Shaping a nanobody against a phage tail tape measure protein

A glutamate sits on a helix of our target, offering a negative charge beside a patch of methionines. The target is a phage tail tape measure protein from Clostridioides difficile, possibly just one domain of it, and the binder is a nanobody. All structures and binding effects here are model predictions, and experiments might show otherwise.

Target sequence: MIVSGGTFKTLNVPLSEANALLGILANRGLKGSEAGNSLNSIMINLTSGAGQAGVAMKELGLSAFDSNGKFKGMANVLMELKEKTKDMTEEQRTMYLSMIGGKTQISTLQALLSGVGEEIGRAS

Starting nanobody: QVQLQESGGGLVQAGGSLRLSCATSTHLNSLRRMAWFRQAPGKEREFVAVLYLVSGRTDYANSVKNRFTISRDNAKNTVYLQMNSLKPEDTAVYYCAAKLLSEMLGEGDGFPNWGQGTQVTVSS

Backbone model:
Amino acid sequence: MIVSGGTFKTLNVPLSEANALLGILANRGLKGSEAGNSLNSIMINLTSGAGQAGVAMKELGLSAFDSNGKFKGMANVLMELKEKTKDMTEEQRTMYLSMIGGKTQISTLQALLSGVGEEIGRAS
Amino acid sequence: QVQLQESGGGLVQAGGSLRLSCATSTHLNSLRRMAWFRQAPGKEREFVAVLYLVSGRTDYANSVKNRFTISRDNAKNTVYLQMNSLKPEDTAVYYCAAKLLSEMLGEGDGFPNWGQGTQVTVSS
């Protein structure tokens, strides 16, 4: 269960945080390289500022980076997204999460959001 | 499809205030965003303000920051533009625009639905 180090290393994501997020996915049946690839894809989407994911983040008033341009941490970004979507209607939530995760990653994204407040706390 | 109807335009002296209304034919919870644009004679249409209806976030053109405020009234299915400290250069036809939750993903910041406009004239 080794996550590719690409995006995670570039953004200095701690190994303990990466493993905690993979644990959330494993508890929901997504394991191995599939879990790592899905997590990496979602992280790219949350941090790229481009495409449908960038539009969604802009409309929600979220950024993966703080005012100094520093990455907030994957768990923190996911917790903010969870908080911003908690009071949405099902139609609103489905639309914004599909923009961020696309059709292929929406289930992974939902799994991450369901677990980040309960199975891992804020990391920083 | 959504119908948009602007109202509240008129003649006002410099330094005065007006509130524009944009009534929608649908519940505001069916919208992603609504915006105000304006077009002065002989000029291109320009962005004024946007309200992201799900998050509540707003954004403004620099020329109107701290003078104009976009807001909503869900019970009346109406979005407003409060214009204070008006200047002759604010003279224009003001249009509201909207994008529905159901309208195509990935369209960036474009707006497929437009009202017919309301004239605002600011005299010196």
């Amino acid at each position: 269960m080794i996550v590719s180090g690409g995006t995670f290393k570039t953004l200095n994501v701690p190994l303990s945080e990466a493993n905690a997020l993979l644990g959330i996915l494993a508890n929901r049946g997504l394991k191995g390289s599939e879990a790592g690839n899905s997590l990496n894809s979602i992280m790219i989407n949350l941090t790229s500022g481009a495409g449908q994911a960038g539009v969604a983040m802009k409309e929600l008033g979220l950024s993966a980076f703080d005012s100094n341009g520093k990455f907030k941490g994957m768990a923190n970004v996911l917790m903010e997204l969870k908080e911003k979507t908690k009071d949405m209607t099902e139609e609103q939530r489905t639309m914004y999460l599909s923009m961020i995760g696309g059709k292929t990653q929406i289930s992974t994204l939902q799994a991450l959001l369901s677990g980040v407040g309960e199975e891992i706390g804020r990391a920083s | 499809q959504v119908q948009l109807q602007e109202s509240g335009g008129g003649l006002v002296q410099a330094g005065g205030s007006l509130r524009l209304s944009c009534a929608t034919s649908t519940h505001l919870n069916s919208l992603r965003r609504m915006a105000w644009f304006r077009q002065a004679p002989g000029k291109e249409r320009e962005f004024v303000a946007v309200l992201y209806l799900v998050s509540g976030r707003t954004d403004y053109a620099n020329s109107v920051k701290n003078r104009f405020t976009i807001s909503r009234d869900n019970a009346k299915n109406t979005v407003y533009l409060q214009m204070n400290s008006l200047k002759p250069e604010d003279t224009a036809v003001y249009y509201c625009a909207a994008k529905l939750l159901s309208e195509m993903l990935g369209e960036g910041d474009g707006f497929p639905n437009w009202g017919q406009g309301t004239q605002v004239t600011v005299s010196s």

Numbering runs sequentially along each chain, without an antibody scheme. Every substitution is in the nanobody and is made on the best design so far, initially the starting one.

Problem: R32, in CDR1, forms a salt bridge with the target's glutamate E59 and lies against its M95 and M99. What should we expect of R32->T?

Solution: Predicted binding is impaired, and the variant cannot be placed confidently on the target. Threonine probably lacks both the charge for E59 and the reach for the methionines.

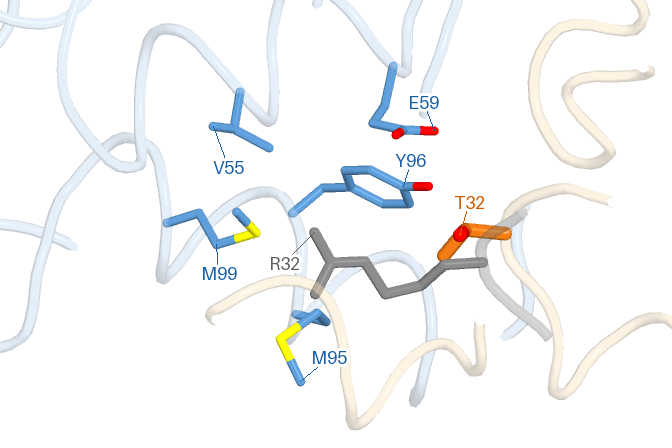
R32->T near target V55, E59, M95, Y96 and M99, with the old side chain gray, the new one orange and target residues blue. These views use one predicted model apiece and draw its polar contacts as dashes; the description keeps to bonds found in a majority of the models.

Problem: R57, in CDR2, hydrogen-bonds to the backbone of target K58 and touches G61. Would R57->D outcompete the best design so far?

Solution: Plausibly not; the predictions are evenly matched. Aspartate only grazes target G61, while contacts elsewhere come and go. The hydrogen bond seems dispensable, but without a gain we keep arginine.

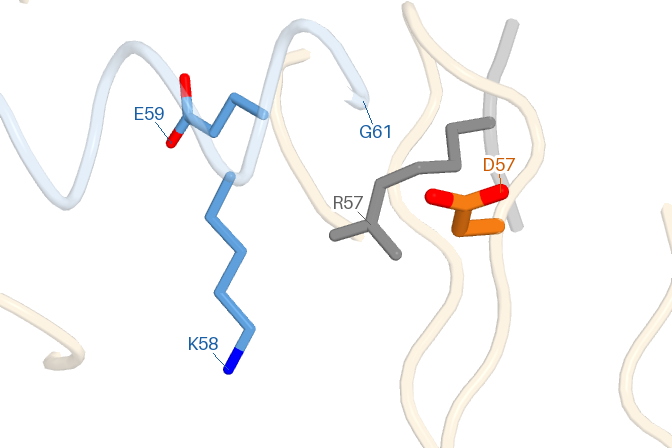
R57->D with target K58, E59 and G61.

Problem: L105, in CDR3, rests on target M95 and M99. With L105->Y, would the binder hold on more firmly?

Solution: No, about as firmly, by prediction. Tyrosine finds no lasting contact, but the binder's M104 now meets target M95, perhaps compensating. Leucine stays.

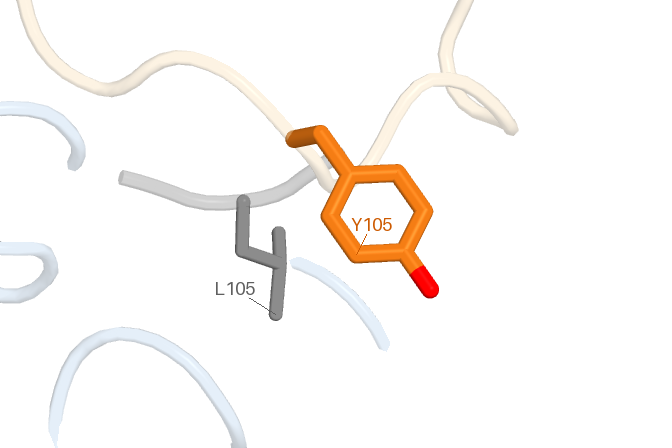
L105->Y, with the old binder overlaid on the new pose and no target residue near enough to draw.

Problem: S55, in CDR2, hydrogen-bonds to the backbone of target E59 and touches L60. How should S55->T compare?

Solution: Binding is likely impaired, and the model settles on no reliable pose. Threonine retains a hydroxyl and adds only a methyl group, so the cause is unclear.

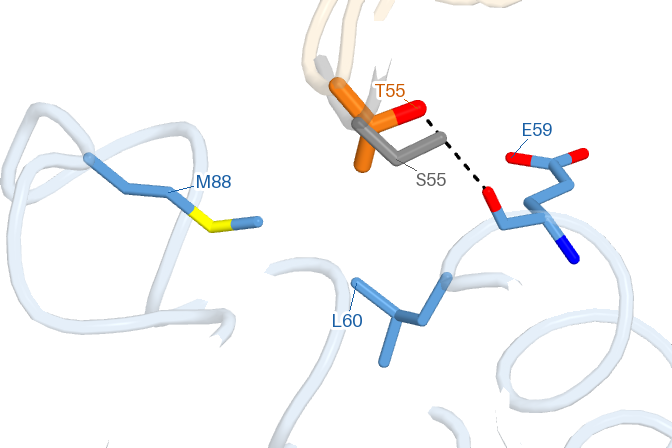
S55->T with target E59, L60 and M88.

Problem: S102, in CDR3, makes no lasting contact with the target. Would S102->W beat the best design so far?

Solution: Yes, the prediction says it would. Tryptophan hydrogen-bonds to target E91 and packs against E91, T94 and M95, although the binder's L105 leaves M95. The indole probably suits this spot by offering both a broad nonpolar face and an NH donor. We carry W102 forward.

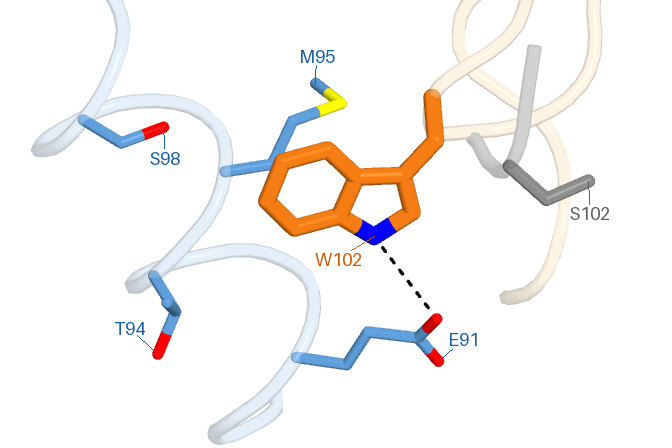
S102->W with target E91, T94, M95 and S98.

Problem: V54, in CDR2, nestles against target M88, Q92 and Y96. Would V54->P give a firmer hold?

Solution: Yes, the modelled hold is firmer. Proline keeps all three partners, while the binder's N29, R32 and L105 gain packing against target T89, E59 and M95, respectively. Its ring may steady the loop in a shape that seats the whole binder better. P54 joins the design.

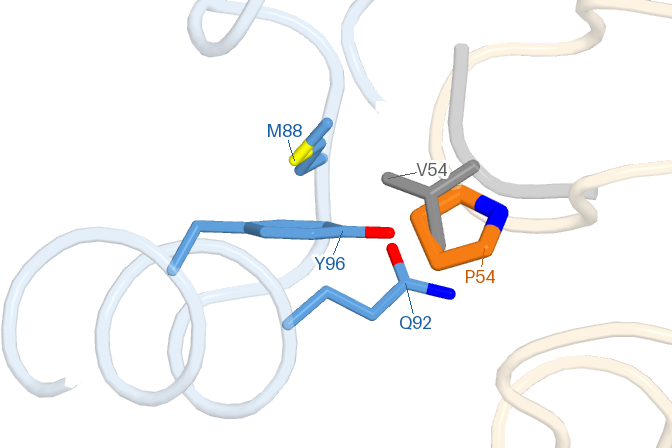
V54->P with target M88, Q92 and Y96.

Problem: R33, in CDR1, makes a second salt bridge to target E59. What is the expected effect of R33->K?

Solution: Binding is likely improved. Yet lysine has no persistent target contact, so the contacts do not explain the gain. Evidently this bridge can be spared, and we adopt K33.

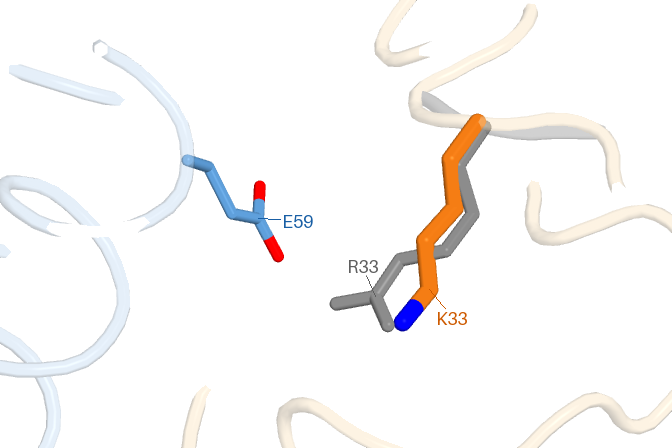
R33->K with target E59.

Problem: Return to S55, with its hydrogen bond to the target's E59 backbone and its contact with L60. Would S55->V outcompete the best design so far?

Solution: Plausibly not; they are predicted to tie. Valine still touches target L60, and the binder's R57 takes over the bond to the E59 backbone and meets G61, which may compensate. Similarly shaped threonine fared worse, but on an earlier design, so we cannot simply blame branching. Serine remains.

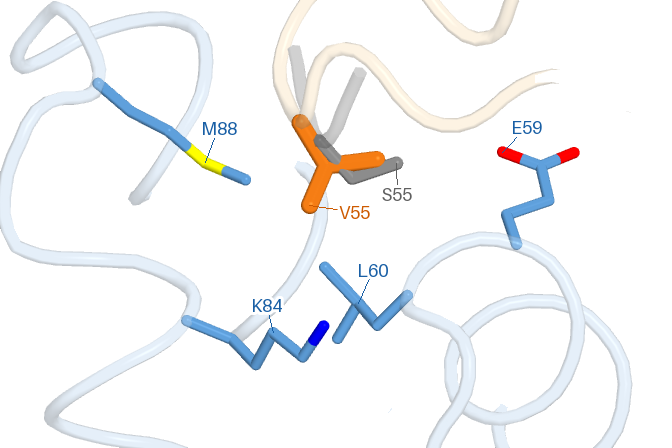
S55->V with target E59, L60, K84 and M88.

Problem: L100, in CDR3, has no regular contact with the target. Would the binder grip more tightly with L100->A?

Solution: No, the predicted grip is far weaker. Alanine makes no steady contact either, but the binder's W102 loses its hydrogen bond to target E91 and its packing on E91 and T94. Leucine probably supports the loop that presents the tryptophan.

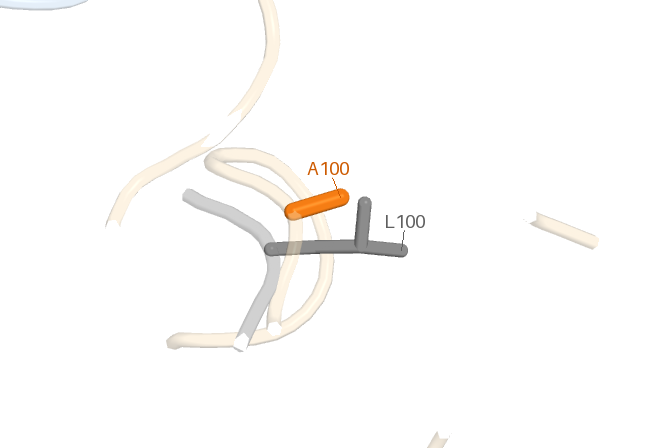
L100->A, with no target residue close enough to show.

Problem: R32 currently pairs with target E59 and lies along M95. What outcome do you expect from R32->S?

Solution: Computed binding is greatly impaired, with no trustworthy pose. Two small hydroxyl residues have now lost here, suggesting a need for arginine's length, its charge or both.

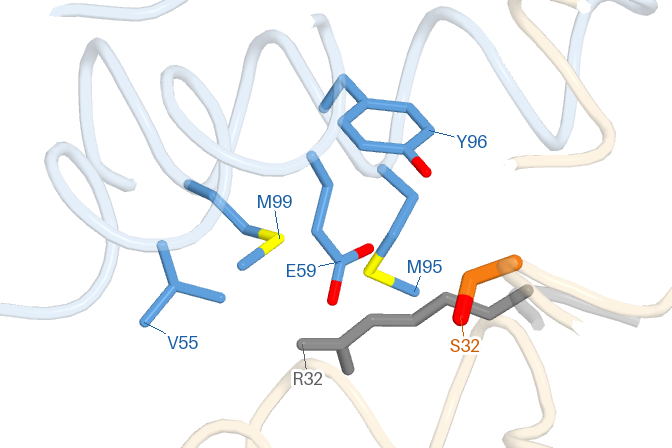
R32->S with target V55, E59, M95, Y96 and M99.

Problem: N29, in CDR1, touches target T89 and hydrogen-bonds through its own backbone to target Q92. Would N29->V win a contest with the best design so far?

Solution: Probably not; the model has them level. Valine preserves both interactions, presumably because a backbone bond asks little of the side chain. We retain asparagine.

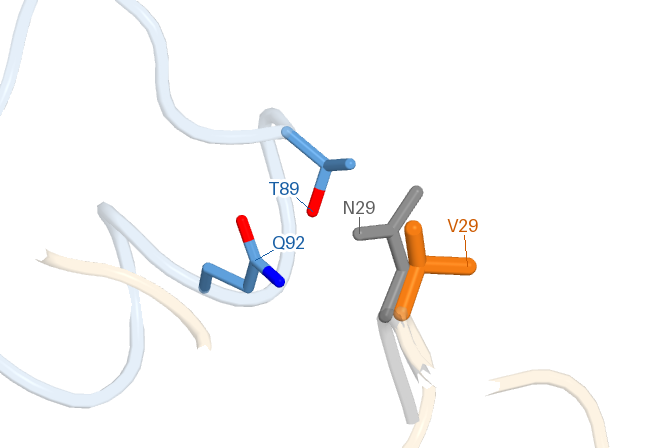
N29->V with target T89 and Q92.

Problem: L105 now sits against target Q52, M95 and M99. Would L105->F strengthen the hold?

Solution: No, it is predicted to weaken it. Phenylalanine keeps no steady contact, though the binder's R32 picks up target M99. Neither aromatic ring seems to settle here, although tyrosine came at no clear cost in the starting design.

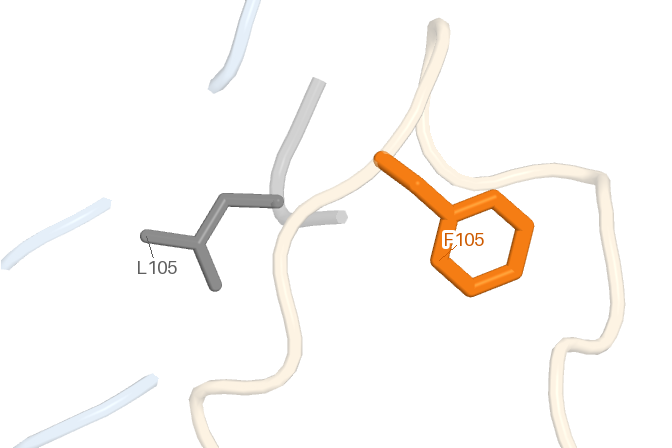
L105->F, with the old binder superimposed on the new pose and no target residue within drawing range.

Problem: Take the same leucine, against target Q52, M95 and M99. How should L105->I fare?

Solution: Expected binding is comparable. Isoleucine holds only target M99, so an aliphatic side chain with fewer contacts appears sufficient. Leucine keeps its place.

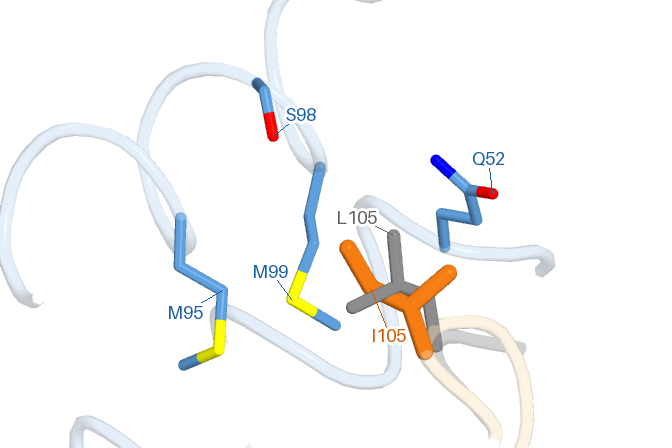
L105->I with target Q52, M95, S98 and M99.

Problem: S55 still bonds to the target's E59 backbone beside L60. Would S55->F outcompete the best design so far?

Solution: No, it is predicted to lose. Phenylalanine touches target E59, L60, M88 and Y96, while the binder's R57 bonds to the E59 backbone and R32 reaches M99. These added contacts do not explain the decline, though the ring may be too bulky to sit comfortably.

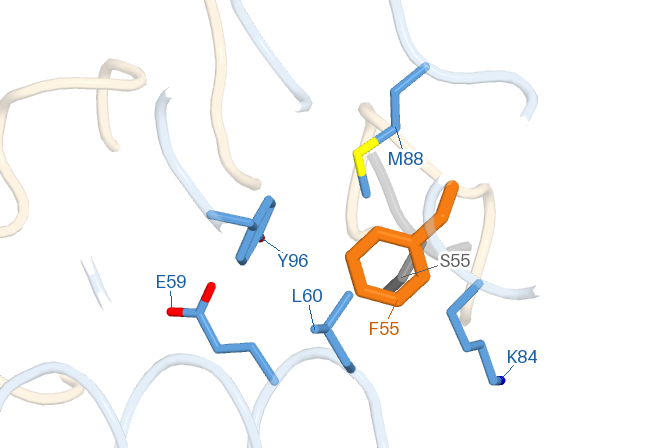
S55->F with target E59, L60, K84, M88 and Y96.

Problem: G106, in CDR3, only brushes target Q52 and V55. Would G106->D make the binder hold more firmly?

Solution: No, the computed hold is much as before. Aspartate hydrogen-bonds to target Q52, but the binder's S55 loses its bond to E59 and its contact with L60. Gain and loss may cancel, and glycine stays.

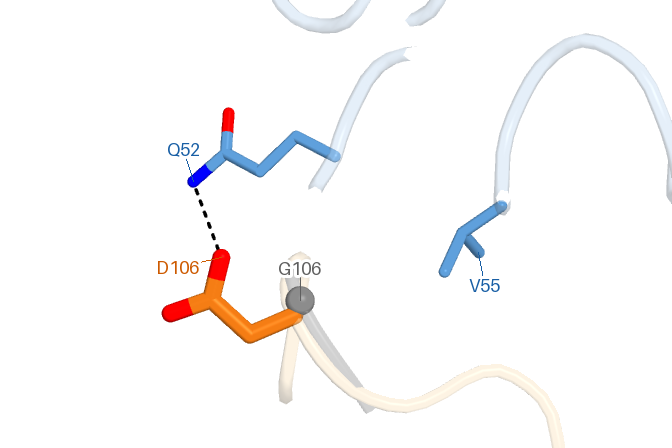
G106->D with target Q52 and V55.

Problem: L101, in CDR3, lies against target E91, Q92 and M95. What should we expect of L101->D?

Solution: Predicted binding is severely impaired. Aspartate touches and hydrogen-bonds to target Q92, but gives up the other packing and brings a negative charge close to E91. Repulsion and lost nonpolar contact probably outweigh the new bond.

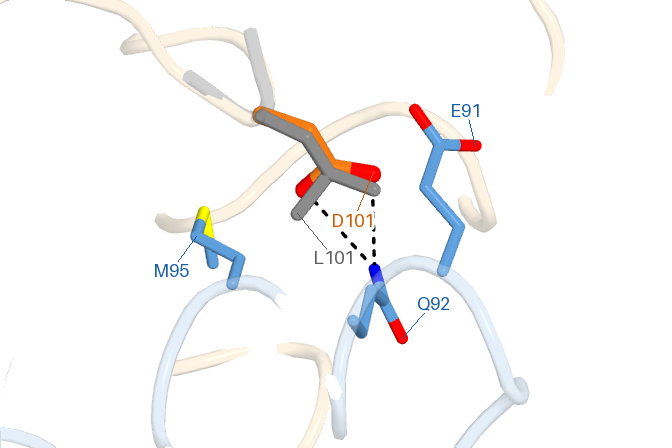
L101->D with target E91, Q92 and M95.

The best design overall is R33->K/V54->P/S102->W. It is predicted to bind far better than the starting nanobody, with moderate confidence in the modelled interface.

Final nanobody: QVQLQESGGGLVQAGGSLRLSCATSTHLNSLRKMAWFRQAPGKEREFVAVLYLPSGRTDYANSVKNRFTISRDNAKNTVYLQMNSLKPEDTAVYYCAAKLLWEMLGEGDGFPNWGQGTQVTVSS

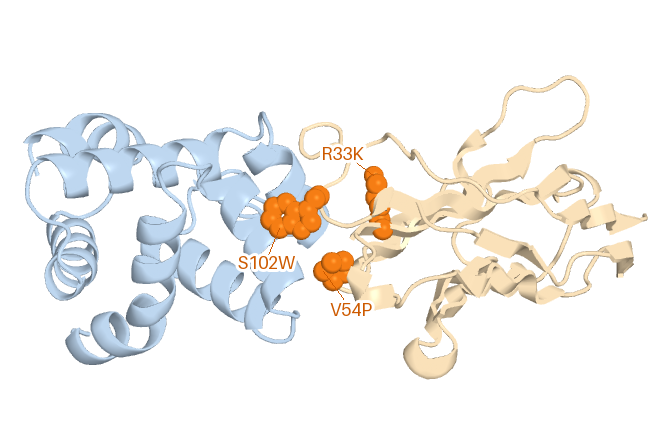
The final complex, with the target pale blue, the binder pale orange and side chains that differ from the start as orange spheres.

So what does this target want? The predictions favor arginine at binder position 32, pairing with target E59 and lying along M95. In CDR3 they favor nonpolar L101 against target E91, Q92 and M95, tryptophan at 102 to bond with E91 and cover T94 and M95, and L100 as their likely support. Binder position 105 suits leucine or isoleucine near target M99. In CDR2 they favor proline at 54, against target M88, Q92 and Y96, and serine or valine at 55. Lysine is preferred to arginine at binder position 33, while 29, 57 and 106 each tolerate the one alternative tried.

The predictions argue most strongly against shortening the binder's R32 or L100 and against placing an acid at 101, beside target E91. They also disfavor phenylalanine at binder positions 55 and 105, and threonine at 55, at least in the starting design.